Q: The target is a PilZ domain-containing protein from Pannonibacter.

Target sequence: MTRATPARTGHRFRPPQLKPALRARMRGGRLKTEDGADITPCTLFDAESGETGALIEVKVTLPPRVLVLDEQDQTVCPASVLWHHGRQAALSLTGQPMLASRHQGLQI

Starting minibinder: SNGVERLRAELFSLADQAAEEWYDIARRLGDPRQARKFSDLLGRHRAAGSNEARIDVIIEIERAAREFGRELRQ

Structure prediction before any mutation:
Amino acid sequence: MTRATPARTGHRFRPPQLKPALRARMRGGRLKTEDGADITPCTLFDAESGETGALIEVKVTLPPRVLVLDEQDQTVCPASVLWHHGRQAALSLTGQPMLASRHQGLQI
Amino acid sequence: SNGVERLRAELFSLADQAAEEWYDIARRLGDPRQARKFSDLLGRHRAAGSNEARIDVIIEIERAAREFGRELRQ
Repeated sequence: MTRATPARTGHRFRPPQLKPALRARMRGGRLKTEDGADITPCTLFDAESGETGALIEVKVTLPPRVLVLDEQDQTVCPASVLWHHGRQAALSLTGQPMLASRHQGLQI
Repeated sequence: SNGVERLRAELFSLADQAAEEWYDIARRLGDPRQARKFSDLLGRHRAAGSNEARIDVIIEIERAAREFGRELRQ
């Protein structure tokens, strides 16, 4: 069968294993202006078509280009805002991620 | 546009999976308070009456998962 693990239904307690995909696909983040000023916290998720989705708690206006801070791995990456509808945005990463601690304009 | 609906559907599915998996983690750890929290969030997510209500619950799911994950690392 595909990923069947019959032993998990055997009532024997085992320490749970956290699935890496869960942590990698939906995580906390922040959107910032290109010069490093905060715009909003957000929830980031990876779409199958390659975009990075962002959920935003409060209504804000996004500039056409942003920095995306990924709080799971503390990286920042430039992105273009493909669209922003309500509290959802789709982003296209346009450069290489770098550690947030190495970004000159970024205040942590 | 059509991309908005497609991305939203992916997000809704991902959030459902996340709430189920964190519920399972809480159950396996014997933490009934956390298990009830994720069970309630999953129910609210599935029963949401609008996209805006569902998005509110998704934000709560991610926050709850992050908080519980932080507790587990301490």

A: All structures and outcomes here are predicted by computation, not measured.

Q: With the starting binder as the template, what does L7D+I59E do?

A: Binder L7, in helix 1, rests against target F45, W83 and A90, while I59, in helix 3, touches target E57. Predicted affinity falls sharply. The mutant cannot be placed reliably on the target, so its contacts are unknown. Likely causes are a charge forced into a hydrophobic patch and another acid beside target E57.

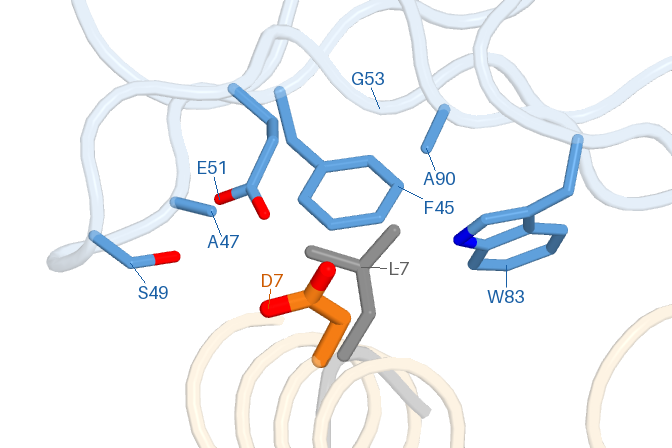
L7D, laid onto the template's pose near target F45, W83 and A90, with the old side chain gray, the new one orange and target residues blue. Dashes in these pictures mark polar contacts in a single prediction; a bond that most other predictions lack is treated as absent in the text.

Q: What about L7V?

A: This shortens the same leucine on target F45, W83 and A90. Predicted affinity is about the same, and the template stays. Valine loses A90 but keeps both aromatic partners, suggesting that a smaller hydrophobic side chain can cover the important part of this patch.

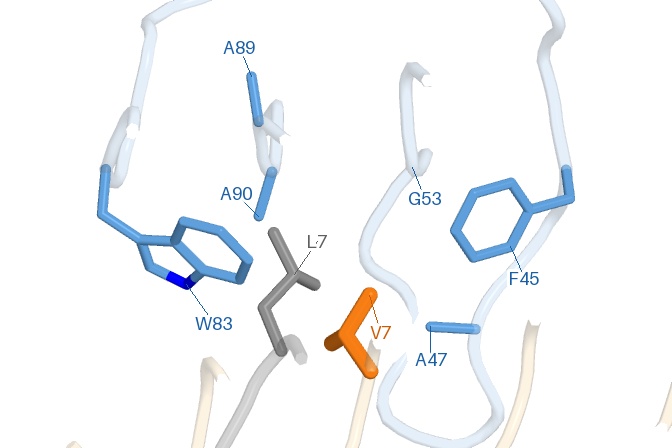
L7V beside target F45, W83 and A90.

Q: How does L29S+R63D fare?

A: Binder L29, in helix 1, touches target P16, and R63, in helix 3, forms a salt bridge with target E57. Predicted affinity holds steady. Serine only grazes P16, aspartate has no lasting partner, and the bridge from binder R66 to target E71 also goes. These contacts appear dispensable.

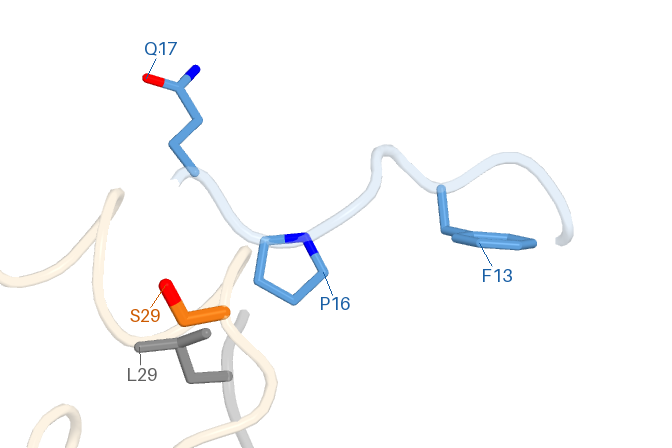
L29S near target F13, P16 and Q17.

Q: And E10A+E52M?

A: Binder E10, in helix 1, lies against target A47 and E48, hydrogen bonding to the E48 backbone despite their like charges. Binder E52, in helix 3, bridges to target R87. Predicted affinity falls. Alanine retains only A47, and methionine hardly reaches R87. Losing either polar interaction could be responsible.

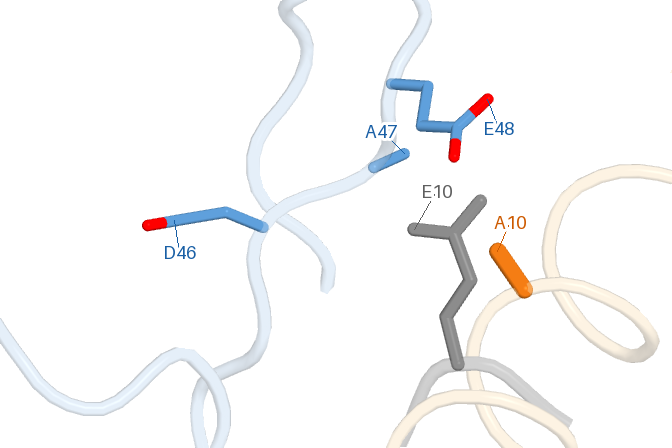
E10A beside target D46, A47 and E48.

Q: What happens with R8V+E10R?

A: Binder R8 hydrogen bonds to target Q88, and E10 has its contacts with target A47 and E48. Predicted affinity is far lower. The binder shifts, with valine just brushing Q88 and arginine skimming target D46 and E48. A positive charge might seem suited to those acids, but it apparently cannot replace the lost hydrogen bonds. Neither substitution can be blamed alone.

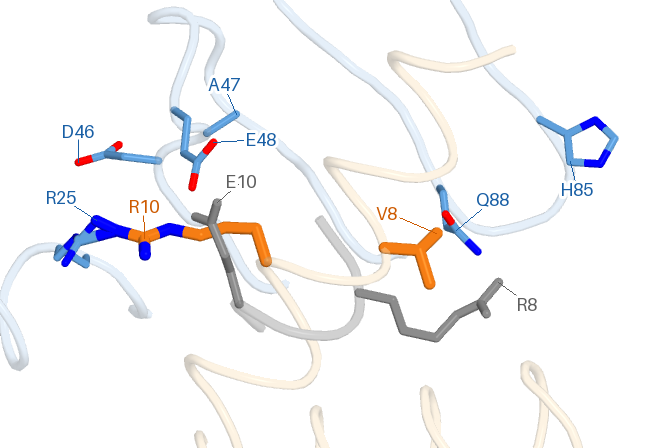
R8V+E10R with target D46, E48, H85 and Q88.

Q: What does E10L+L14W do?

A: Besides replacing the glutamate bonded to target E48, it enlarges binder L14, which lies on target R25 and M26. Predicted affinity falls steeply. The pose moves, and both new side chains make only glancing contact. The missing backbone bond, a ring too bulky for the site, or both may be unseating helix 1.

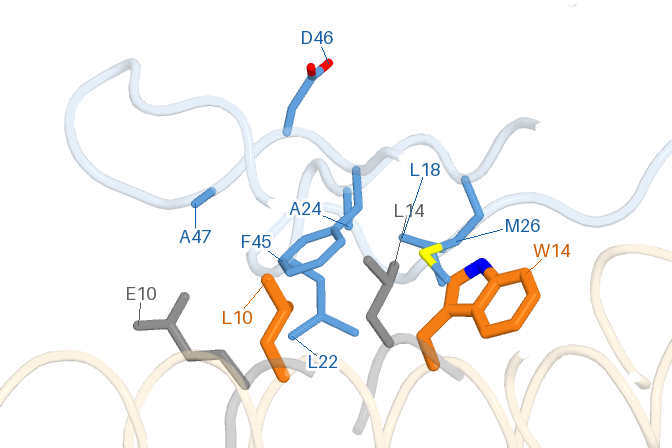
E10L+L14W near target M26, F45, D46 and A47.

Q: How about W22M+L29R?

A: Farther along helix 1, binder W22 touches target L22, and binder L29 touches target P16. Predicted affinity is essentially unchanged. Methionine meets target K19 instead, and arginine finds no stable partner. This end of the helix seems to contribute little.

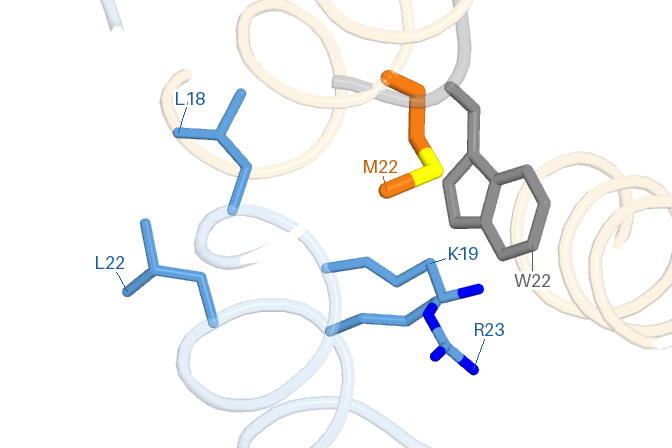
W22M among target L18, K19, L22 and R23.

Q: What comes of I59E+R66M?

A: In helix 3, binder I59 contacts target E57, and R66 pairs with target E71. Predicted affinity is lower. The new glutamate bridges to target R87 but sits close to the negative E57, while methionine grazes target G28 and E71. Binder L14 and E62 also lose target M26. Repulsion is a plausible cause, fitting both mutants that contain I59E, though neither isolates it.

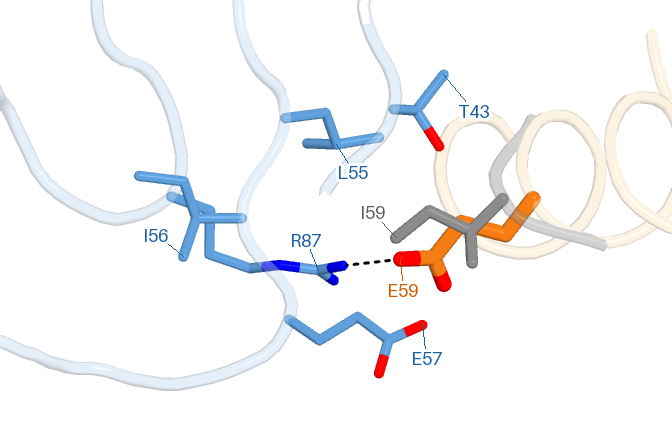
I59E near target L55, E57 and R87.

Q: And L14R+W22L?

A: Binder L14 sits against target R25 and M26, and binder W22 against target L22. Predicted affinity falls. Arginine hydrogen bonds to the backbone of target A24 and D46 and touches R25 and F45, while the new leucine meets target L18. The added contacts do not explain the decline. Perhaps partly burying a charge at position 14 costs more than those bonds repay.

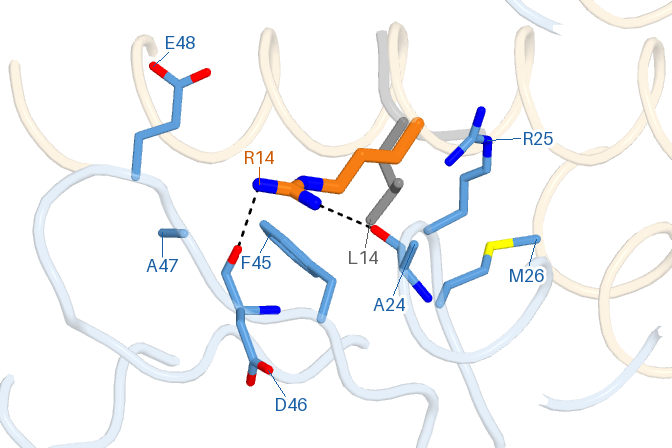
L14R with target A24, R25, F45 and D46.

Q: What does W22M do by itself?

A: It removes the tryptophan that leans on target L22. There is no appreciable change in predicted affinity, so the starting design remains the template. Methionine makes no persistent contact here, which suggests that the large ring is not needed.

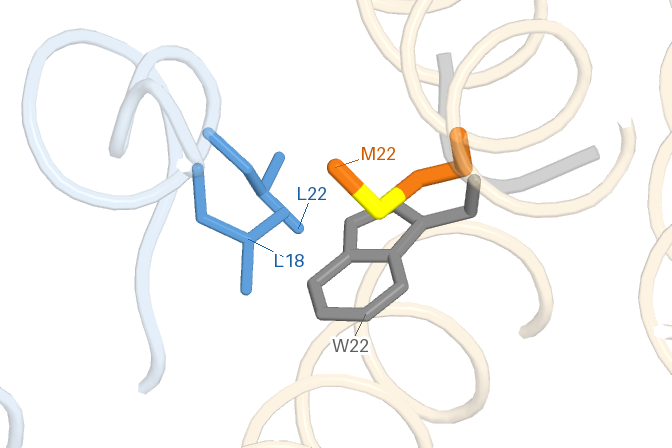
W22M beside target L18 and L22.

Q: What about R66T+E67A?

A: Both lie in helix 3, where binder R66 bridges to target E71 and E67 has no regular target partner. Predicted affinity rises, and this mutant becomes the template. Neither new residue holds a contact with the target, so the contacts do not account for the gain. The bridge to E71 again appears unnecessary.

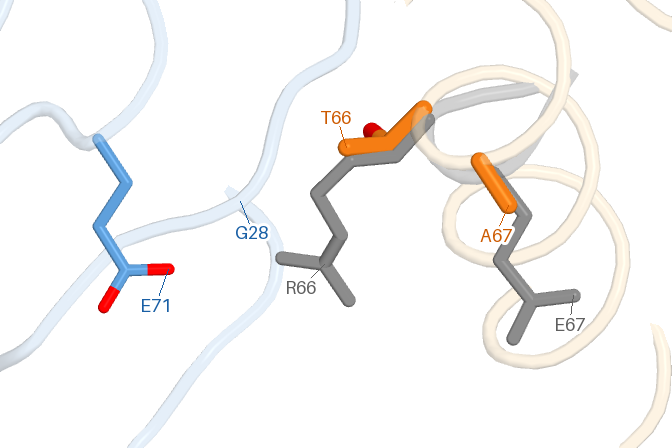
R66T+E67A with target G28 and E71.

Q: How does W22R+R73S compare with that template?

A: Binder W22 touches target L22, and binder R73 lies near the similarly charged target R23. Predicted affinity stays level, and the substitutions are not kept. The pose shifts, with neither new residue engaging the target steadily. Removing the like-charge pairing brings no evident benefit in this combination.

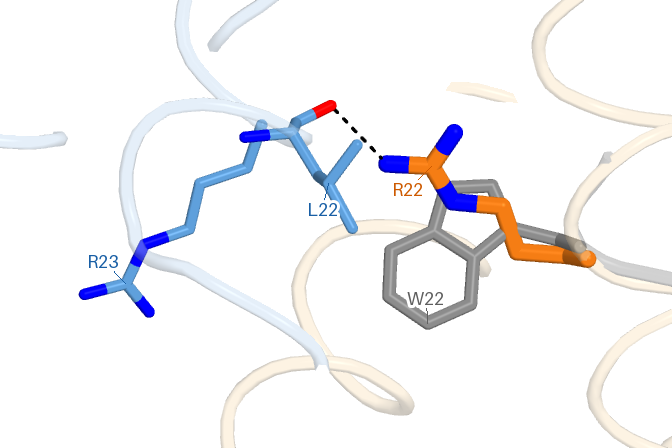
W22R near target L22 and R23, with the template laid onto the mutant's pose.

Q: And R28P+I58M?

A: Binder R28, late in helix 1, grazes target P16, while I58, in helix 3, contacts target M26 and L55. Predicted affinity is much the same, leaving the template in place. In a shifted pose, proline has no stable contact and methionine keeps L55. Proline usually disrupts helices, but may be tolerated this far from the main contacts.

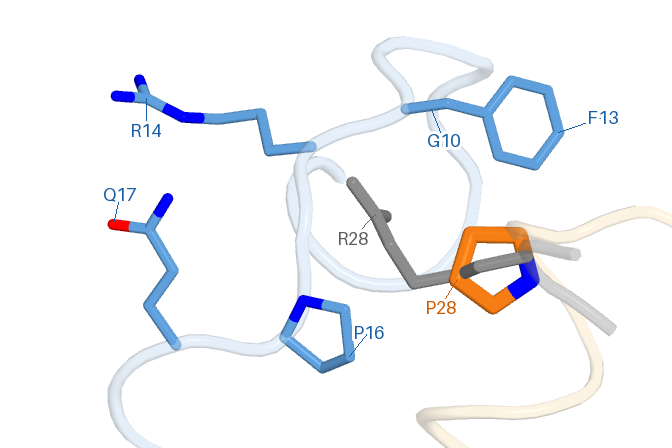
R28P near target F13, R14 and P16.

Q: What happens with L7T+I58L?

A: In this template, binder L7 sits on target F45, A47 and W83, and I58 on target M26 and L55. Predicted affinity is much lower. The binder shifts, threonine keeps only F45, and the new leucine keeps L55. Since methionine at 58 also loses M26 without an evident penalty, suspicion falls on position 7. Threonine resembles the tolerated valine in shape, so its hydroxyl may be what suits the aromatic patch poorly, although L7T is not isolated.

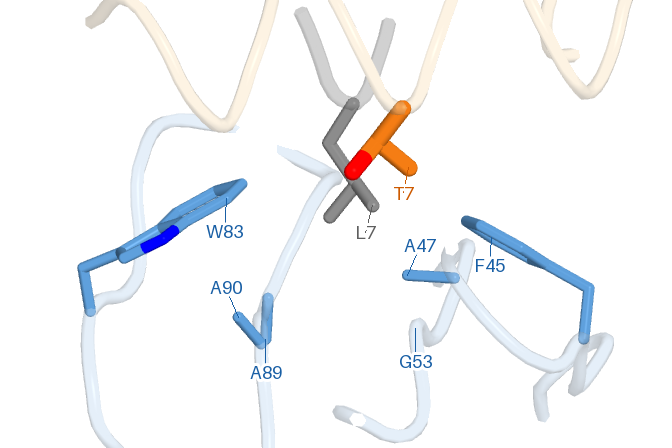
L7T beside target F45, A47 and W83.

Q: How does R28N+I61Q fare?

A: Both binder residues make only faint contact, R28 with target P16 and I61, in helix 3, with target M26. Predicted affinity falls. Asparagine has no lasting partner, and glutamine still brushes M26. Elsewhere, binder L7 loses target A47, binder A15 loses target M26, and binder I58 loses target L55. The effect may be indirect, perhaps through altered packing between the binder's helices.

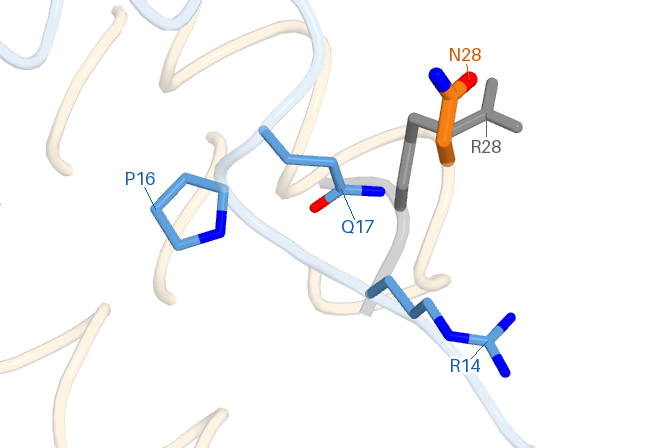
R28N near target R14, P16 and Q17.

Q: What does I58T+E62Q do?

A: Binder I58 touches target M26 and L55. One helical turn on, E62 lies against target M26, R27 and T43 and hydrogen bonds to the G28 backbone. Predicted affinity is higher, making this the new template. Threonine retains L55, while glutamine keeps M26, R27 and T43 and now hydrogen bonds to T43. Binder V4 and R8 also gain bonds to target Q88. A neutral amide, able to donate as well as accept hydrogen bonds, may suit these strands better than a carboxylate, but the credit belongs to the pair.

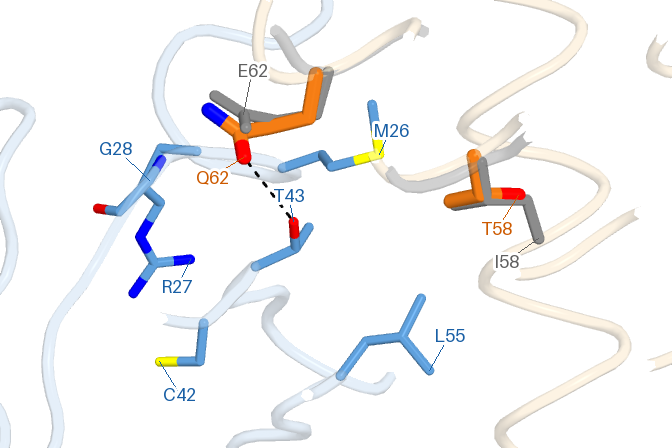
I58T+E62Q with target M26, R27, G28, T43 and L55.

Q: And I55Q?

A: Binder I55, in helix 3, rests against the target's own L55. Predicted affinity rises, and the substitution joins the template. Glutamine preserves that contact and also reaches target R87. Binder L7 gains target A90, although the bonds from binder V4 and R8 to target Q88 disappear. Glutamine probably suits a boundary like this, with its methylene groups beside leucine and its polar end near arginine.

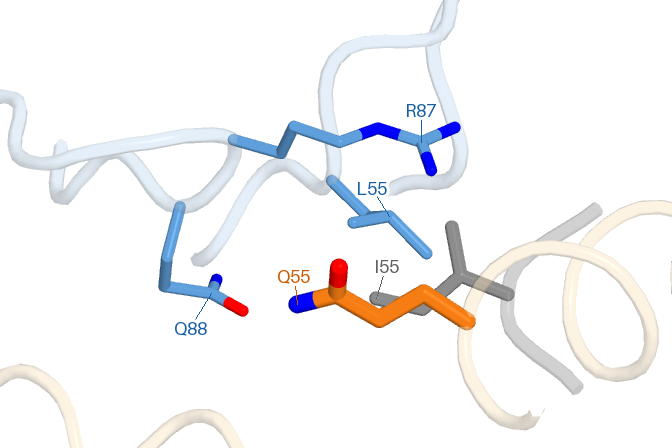
I55Q beside target L55, R87 and Q88.

Q: What about G3V+L42D?

A: Binder G3, early in helix 1, scarcely meets target W83, and L42, in helix 2, has no steady partner on the target. Predicted affinity hardly moves, so the template stays. Valine settles against W83 and aspartate remains unengaged. Binder R6 loses a salt bridge to target E51, and binder L7 loses target A90, which may offset the added packing.

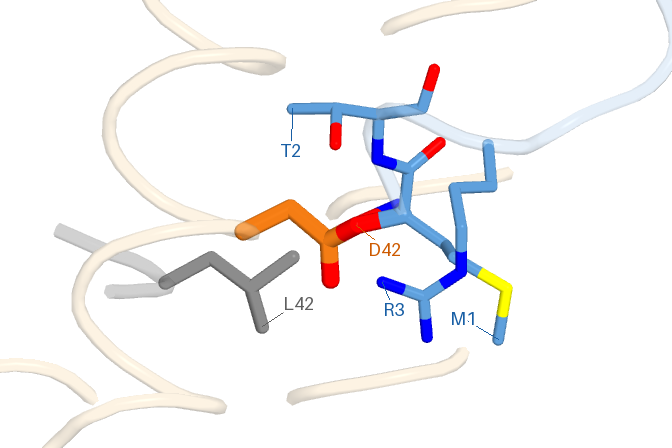
L42D with target M1, T2 and R3.

Q: How does L11W fare?

A: Binder L11, in helix 1, nestles among target M26, T43, F45 and L55. Predicted affinity is lower. Tryptophan keeps those partners and adds target L44, G53 and A54, but binder Q62 loses its contact and hydrogen bond with the target G28 backbone, and binder L7 loses target A90. The larger ring seems to gain its contacts at the expense of the surrounding fit.

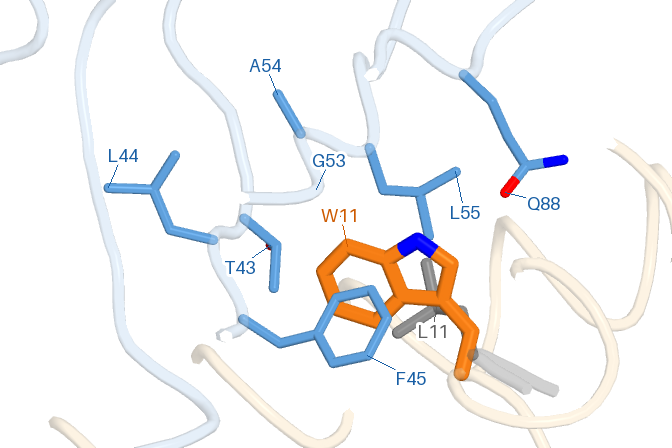
L11W among target T43, L44, F45, G53, A54 and L55.

Q: Which design is best overall?

A: It is the template carrying I55Q+I58T+E62Q+R66T+E67A, all in helix 3. Its predicted affinity is far higher than that of the start, and its interface is modelled with confidence.

Final sequence: SNGVERLRAELFSLADQAAEEWYDIARRLGDPRQARKFSDLLGRHRAAGSNEARQDVTIEIQRAATAFGRELRQ

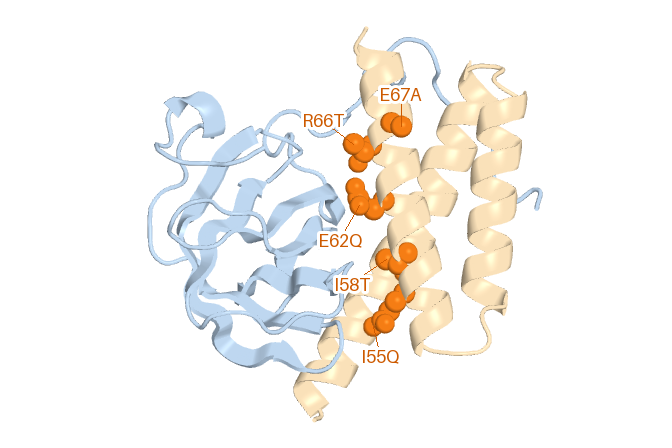
The whole final complex, with the target pale blue, the binder pale orange and side chains that differ from the start as orange spheres.

Q: What does this target want from a binder?

A: The predictions favor helices 1 and 3 covering the target's strands around M26, T43, F45, L55 and W83. On helix 1, that means moderately sized hydrophobic side chains: valine at 4, leucine or valine at 7, and leucine at 11 and 14. Binder E10 is worth keeping, probably for its bond to the target E48 backbone.

On helix 3, they favor neutral polar residues: glutamine at 55 beside target L55 and R87, and threonine at 58 together with glutamine at 62, which bonds to target G28 and T43. Binder I59 supplies hydrophobic contact, and D56 pairs with target R87. The binder's T66 and A67 are favored together for reasons the contacts leave open, while positions 22, 29 and 63 appear tolerant.

The predictions argue against tryptophan at 11 and, on the evidence of paired substitutions, against polar residues at 7 or 61, replacing E10, tryptophan or arginine at 14, and an acid at 59. They favor side chains that fit without disturbing their neighbors over those that merely touch more of the target.